# Side-chain choices in a minibinder for a carboxymuconolactone decarboxylase family protein

The target is a carboxymuconolactone decarboxylase family protein from Actinomycetes. Its site is largely helical, combining a tryptophan and several aliphatic side chains with polar and charged neighbors. A 79-residue minibinder meets it mainly through its first and third helices.

Target sequence: MRSIVPGMPETGELNLRDGRLGEDLVEIGVVNVWSSLWAREGLSRRDRSLVTLGILMALGAEDELRSHVRIGLNNGLTRDEIAEVVYHASGYAGFPRAMAARKVAREALGE

Starting binder sequence: SPRADAARVKAGTSRVLKRVVQYIQKNPDATIEESEKFQQKALKEIKKLLSPKNAKRVEKIINDIGKNFIIKVIDQVHQ

Modelled complex:
């Protein structure tokens, strides 16, 4: 099937751009993070979640942390294990970051 | 070659995930279950474009990480 614009690829070309600042970031994440890093076999999905949660807690990246609490459950972490990550983070990322992480984790869990 | 196959698997995986993003953006009230059904439909279509070996590798990756990706996209759309 041919597009109505000569020389353009056939239909089915995917475009995630929306015209807003940083519109390419979603595709960069799909390609480099999800299709690459999360597809690697060298660590289990569970272990990757533990690493990711620790980094996000240290950064204070609350929106990403909220998502990754839910993803961690899907990857086999329990509620108690997520709490252990919060406790552990207090020693390495500091108490203010750990308290914020506790709040975000409770929200993600509907508590 | 191994490098060419790896590139095809990454590209195929990316195409499935991009279709899922588009679906959820157009259907922001879609549930995780509805989005998983769409993802499997997209996976089936993309597998037709790949060798049997590479199709199997893409399928394994999608079955491993696809729900996690859906969770992330749904959350992002609602932010």
């Amino acid at each position: 099937m041919r597009s109505i614009v000569p020389g353009m690829p056939e239909t089915g070309e995917l475009n995630l751009r929306d015209g807003r600042l940083g519109e390419d970031l979603v595709e960069i994440g799909v390609v480099n993070v999800w299709s690459s890093l999360w597809a690697r076999e060298g660590l289990s999905r569970r272990d990757r979640s533990l690493v990711t949660l620790g980094i996000l807690m240290a950064l204070g990246a609350e929106d990403e942390l909220r998502s990754h609490v839910r993803i961690g459950l899907n990857n086999g972490l329990t509620r108690d294990e997520i709490a252990e990550v919060v406790y552990h983070a207090s020693g390495y990322a500091g108490f203010p970051r750990a308290m914020a992480a506790r709040k975000v984790a409770r929200e993600a869990l509907g508590e | 070659s191994p490098r060419a196959d790896a590139a095809r698997v990454k590209a195929g995986t990316s195409r499935v995930l991009k279709r899922v993003v588009q679906y959820i953006q157009k259907n922001p009230d879609a549930t995780i279950e509805e989005s998983e059904k769409f993802q499997q439909k997209a996976l089936k279509e993309i597998k037709k474009l790949l060798s049997p070996k590479n199709a199997k590798r893409v399928e394994k990756i999608i079955n491993d990480i696809g729900k996690n990706f859906i969770i992330k996209v749904i959350d992002q759309v609602h932010q």

All complexes here are modeled, and the binding outcomes drawn from them are predictions, not measurements. Each design makes one mutation in the running best, initially the starting binder, and only improvements are carried forward.

## 1. Arginine at position 72

With arginine in place of Lys72, computed binding is essentially unchanged. Either side chain reaches from helix 3 to lie against target Trp34 and form a salt bridge with target Glu64. Lysine stays.

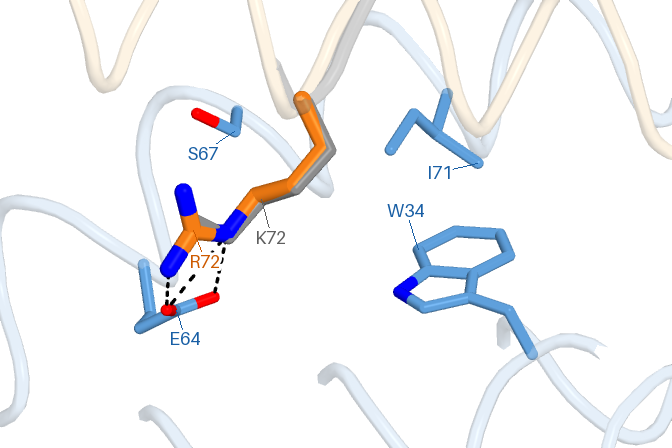
Arginine (orange) in place of Lys72 (gray), with target Trp34, Glu64, Ser67 and Ile71 in blue. Throughout, dashed lines are the polar contacts of just the one model drawn; some don't hold up in repeat predictions, and the text doesn't count them.

## 2. Histidine at position 72

Histidine in place of Lys72 brings a predicted gain. It keeps the contact with target Trp34 and trades the salt bridge for packing and a hydrogen bond with target Glu64, which also bonds to binder Gln76. A compact polar ring may fit here better than a long cation. This design becomes the running best.

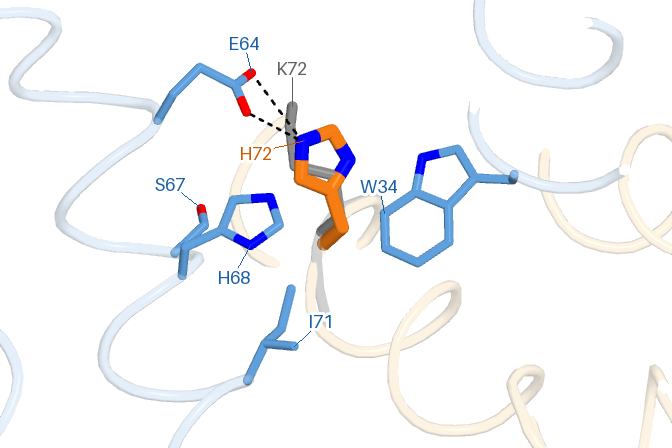
Histidine in place of Lys72, with target Trp34, Glu64 and His68.

## 3. Alanine at position 19

Alanine in place of Arg19 leaves computed binding level. This helix 1 position nearly loses contact with target Leu14, while binder Phe38 and Glu45 meet target Val5, possibly compensating. Arginine is retained.

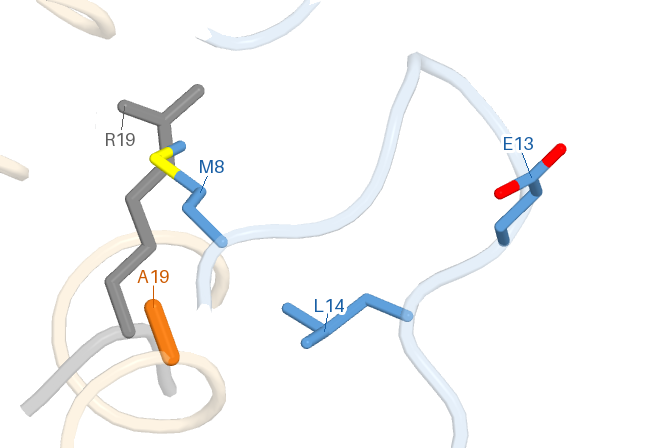
Alanine in place of Arg19, with target Met8, Glu13 and Leu14.

## 4. Arginine at position 60

Arginine in place of Lys60 makes no appreciable predicted difference. The helix 3 lysine only grazes target Glu41, and arginine finds no lasting partner, so little seems to be at stake.

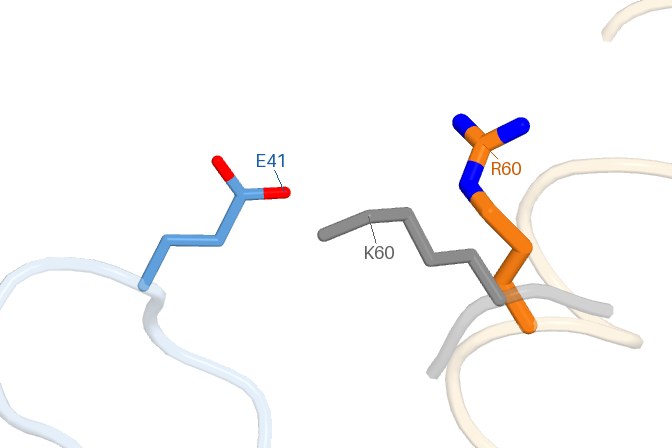
Arginine in place of Lys60, with target Glu41.

## 5. Alanine at position 72

With alanine in place of His72, computed binding goes down. Alanine still touches target Trp34, but target Glu64 loses its hydrogen bonds to binder positions 72 and 76, and the binder shifts on the site. A methyl group apparently cannot replace that polar anchor.

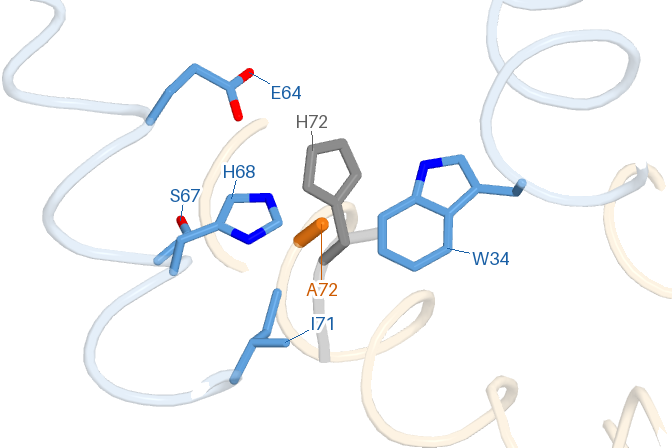
Alanine in place of His72, with target Trp34, Glu64 and His68.

## 6. Glutamate at position 17

Glutamate in place of Leu17 causes a large predicted loss. The helix 1 leucine rests against target Val30, which glutamate hardly reaches. The likely cost is twofold: hydrophobic packing disappears, and a carboxylate that favors water faces a nonpolar surface.

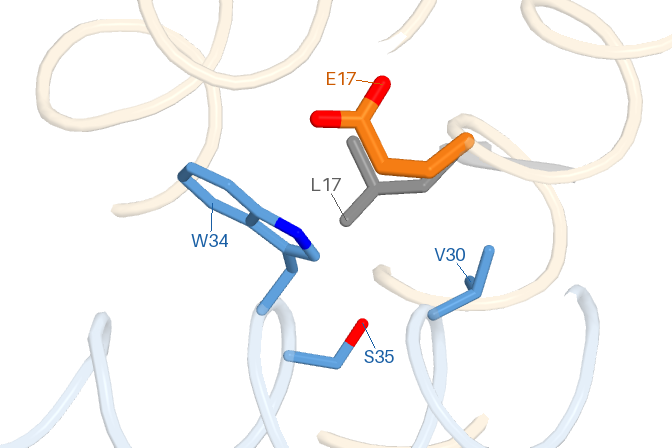
Glutamate in place of Leu17, with target Val30, Trp34 and Ser35.

## 7. Valine at position 19

With valine in place of Arg19, computed binding holds steady. Valine preserves the contact with target Leu14, and binder Leu17 gains one with target Trp34. Together with the alanine design, this suggests that position 19 needs neither length nor charge.

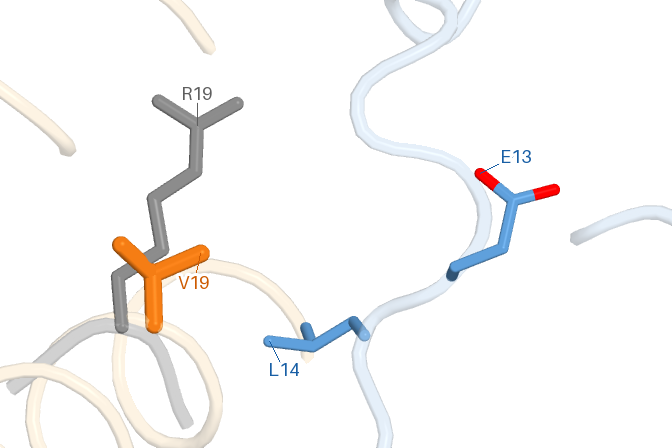
Valine in place of Arg19, with target Glu13 and Leu14.

## 8. Phenylalanine at position 10

Phenylalanine in place of Lys10 lowers computed binding. Both helix 1 side chains touch target Val31, and the ring also covers target Ser35 and Ser36, while binder Leu17 reaches target Trp34. These added contacts do not explain the loss.

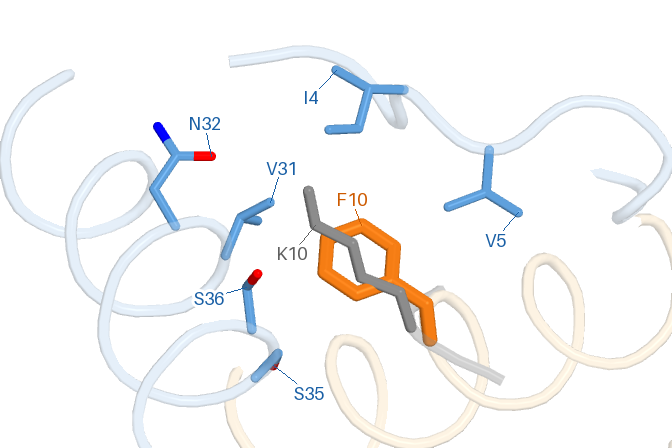
Phenylalanine in place of Lys10, with target Val31, Ser35 and Ser36.

## 9. Histidine at position 68

Histidine in place of Asn68 gives a predicted loss. From helix 3, asparagine lies against target Trp34 and Ile71 and hydrogen-bonds to target Asn74 and Asn75. Histidine adds contacts with target Trp38 and Arg45 but gives up the Asn74 bond, suggesting that polar geometry matters more here than bulk.

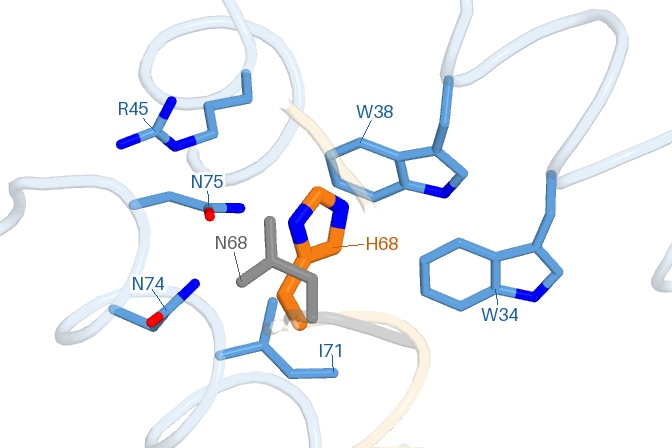
Histidine in place of Asn68, with target Trp38, Arg45, Asn74 and Asn75.

## 10. Asparagine at position 79

Asparagine in place of Gln79 is neutral for computed binding. The shorter terminal residue largely withdraws from target Asp63, and binder Gln76 loses its hydrogen bond to target Glu64. Neither contact appears essential.

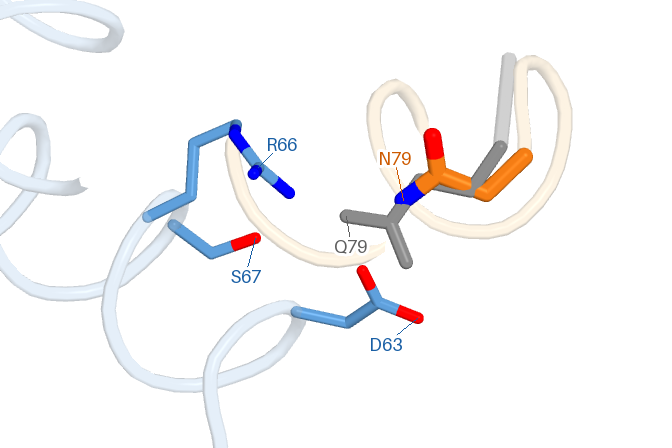
Asparagine in place of Gln79, with target Asp63, Arg66 and Ser67.

## 11. Methionine at position 61

Methionine in place of Ile61 yields neither a predicted gain nor a loss. Both nonpolar side chains meet target Ala39 from helix 3. The bond between binder Gln76 and target Glu64 again disappears without evident cost.

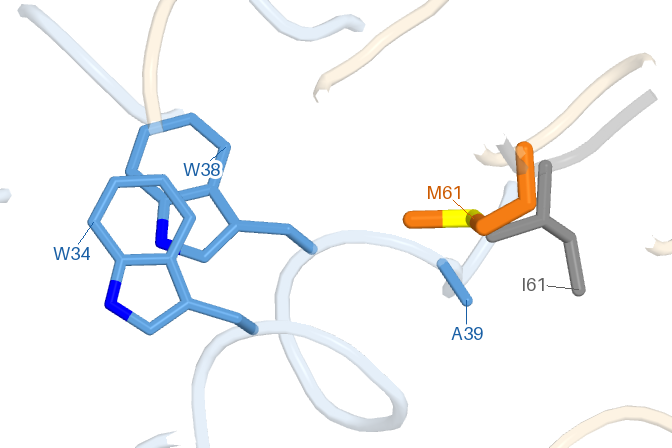
Methionine in place of Ile61, with target Trp34, Trp38 and Ala39.

## 12. Serine at position 64

With serine in place of Asp64, computed binding stays about the same. The backbone hydrogen bond from helix 3 to target Arg45 persists, and the hydroxyl adds its own bond to that arginine with no clear benefit. Aspartate remains.

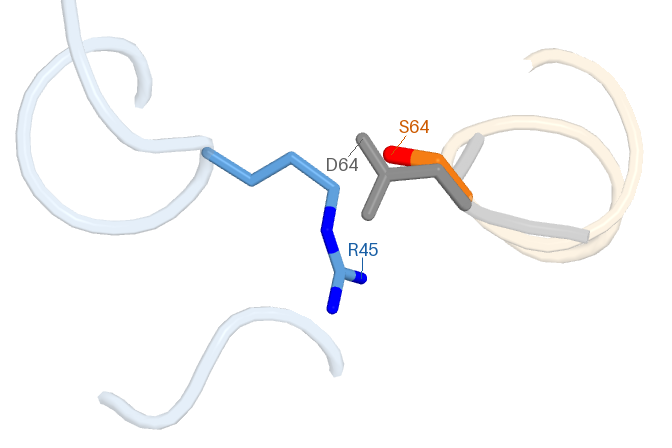
Serine in place of Asp64, with target Arg45.

## 13. Alanine at position 22

With alanine in place of Gln22, computed binding goes up. The helix 1 glutamine touches target loop residues Leu14 and Leu16, whereas alanine touches only Leu14. Binder Lys18 gains a salt bridge with target Glu13, so the smaller residue may let the loop settle more favorably. The mutation joins His72 in the running best.

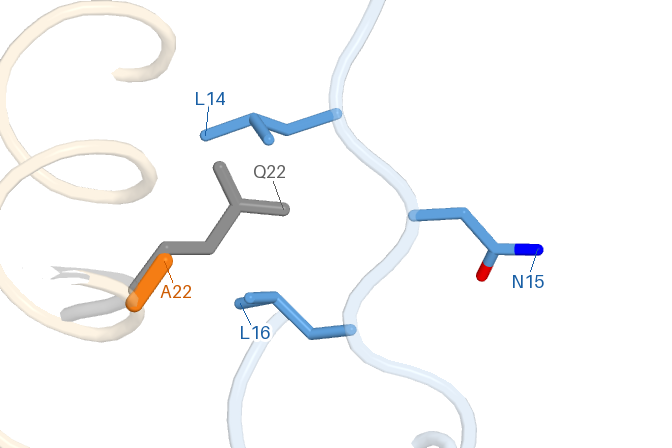
Alanine in place of Gln22, with target Leu14, Asn15 and Leu16.

## 14. Serine at position 13

Serine in place of Thr13 leads to a predicted loss. Threonine sits against target Ser35 from helix 1, while serine only brushes it. Since both carry a hydroxyl, threonine's methyl group probably supplies the useful packing.

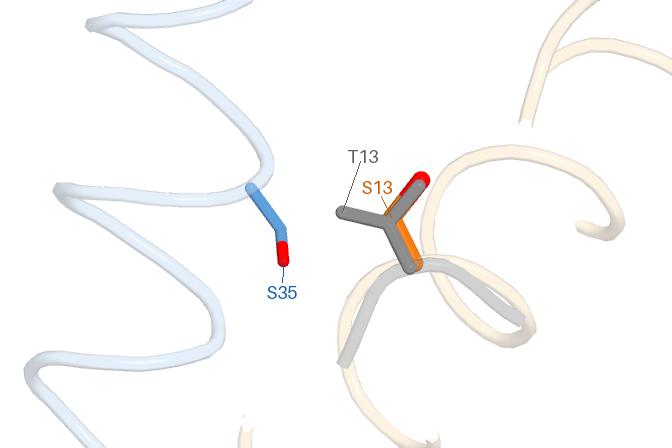
Serine in place of Thr13, with target Ser35.

## 15. Threonine at position 69

Threonine in place of Phe69 sends computed binding down. The helix 3 ring spans target Val30 and Trp34, but threonine reaches only Trp34. Contacts also rearrange along helix 1, where binder Ser14 loses its backbone hydrogen bond to target Ser35. The ring may therefore help seat both helices.

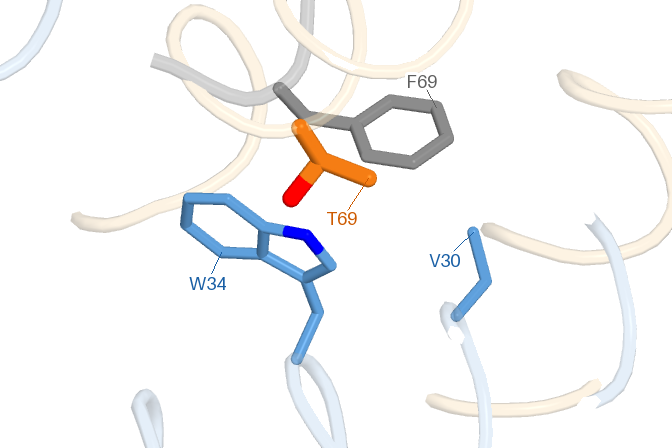
Threonine in place of Phe69, with target Val30 and Trp34.

## 16. Leucine at position 71

Leucine in place of the binder's Ile71 has little effect on computed binding. Either isomer extends from helix 3 onto the target's own Ile71, so the branching pattern seems unimportant.

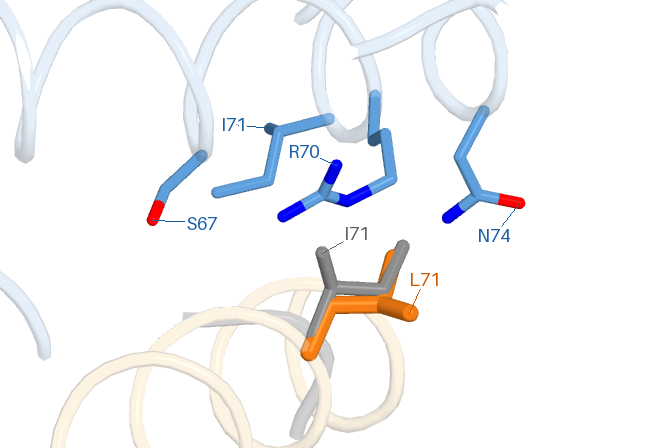
Leucine in place of binder Ile71, with target Arg70, Ile71 and Asn74.

## 17. Aspartate at position 68

Aspartate in place of Asn68 produces a predicted gain. It retains the packing with target Trp34 and Ile71 and the hydrogen bonds to target Asn74 and Asn75, and adds a salt bridge with target Arg45. Binder Asp64 and Ile65 also close onto that arginine, although binder Lys18 releases target Glu13. Unlike histidine, aspartate offers a complementary charge in nearly the original shape, which plausibly explains the gain. The mutation is kept.

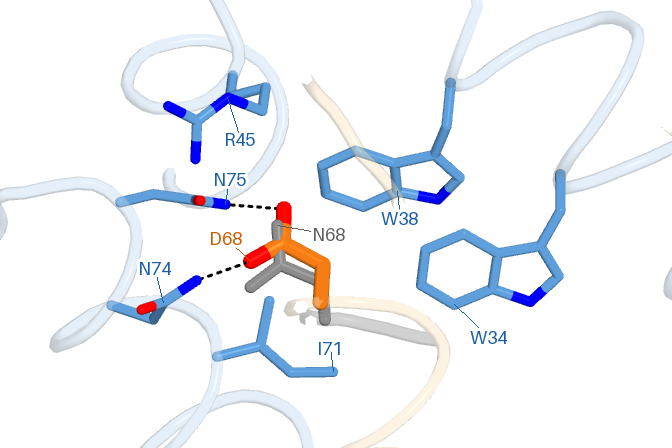
Aspartate in place of Asn68, with target Trp34, Arg45, Asn74 and Asn75.

## What the target wants from a binder

The best design overall combines Ala22, Asp68 and His72. Its computed binding is far better than that of the starting binder, and its interface is modeled with confidence.

Final binder sequence: SPRADAARVKAGTSRVLKRVVAYIQKNPDATIEESEKFQQKALKEIKKLLSPKNAKRVEKIINDIGKDFIIHVIDQVHQ

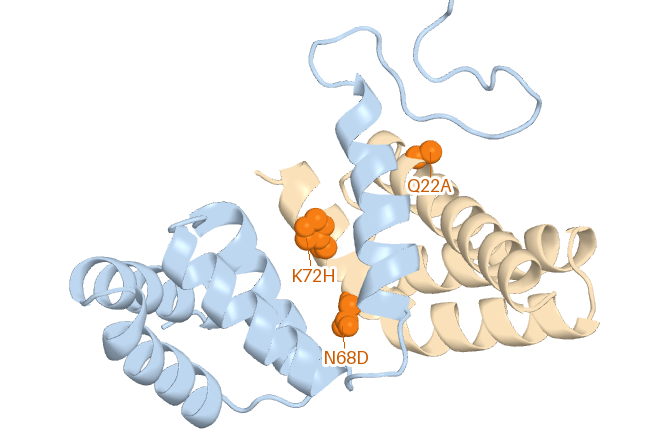
The final complex, with the target in pale blue, the binder in pale orange and the mutated side chains as orange spheres.

The predictions favor a nonpolar center, with binder Leu17 and Phe69 covering the patch formed by target Val30 and Trp34. Beside it, they favor compact polar residues matched to their partners: aspartate at 68 for target Arg45, Asn74 and Asn75, and histidine at 72 for target Trp34 and Glu64. Along helix 1, they prefer threonine to serine at 13, lysine to phenylalanine at 10, and a small alanine at 22 beside the target loop.

Binder positions 19, 60, 61, 64, 71 and 79 tolerate the mutations tried. The change most strongly disfavored is a negative charge at 17, and the predictions also argue against trimming the side chains at 13, 69 or 72. Rings at 10 and 68 add contacts yet lower computed binding, so a side chain's chemical fit appears to be a better guide than how much of the target it touches.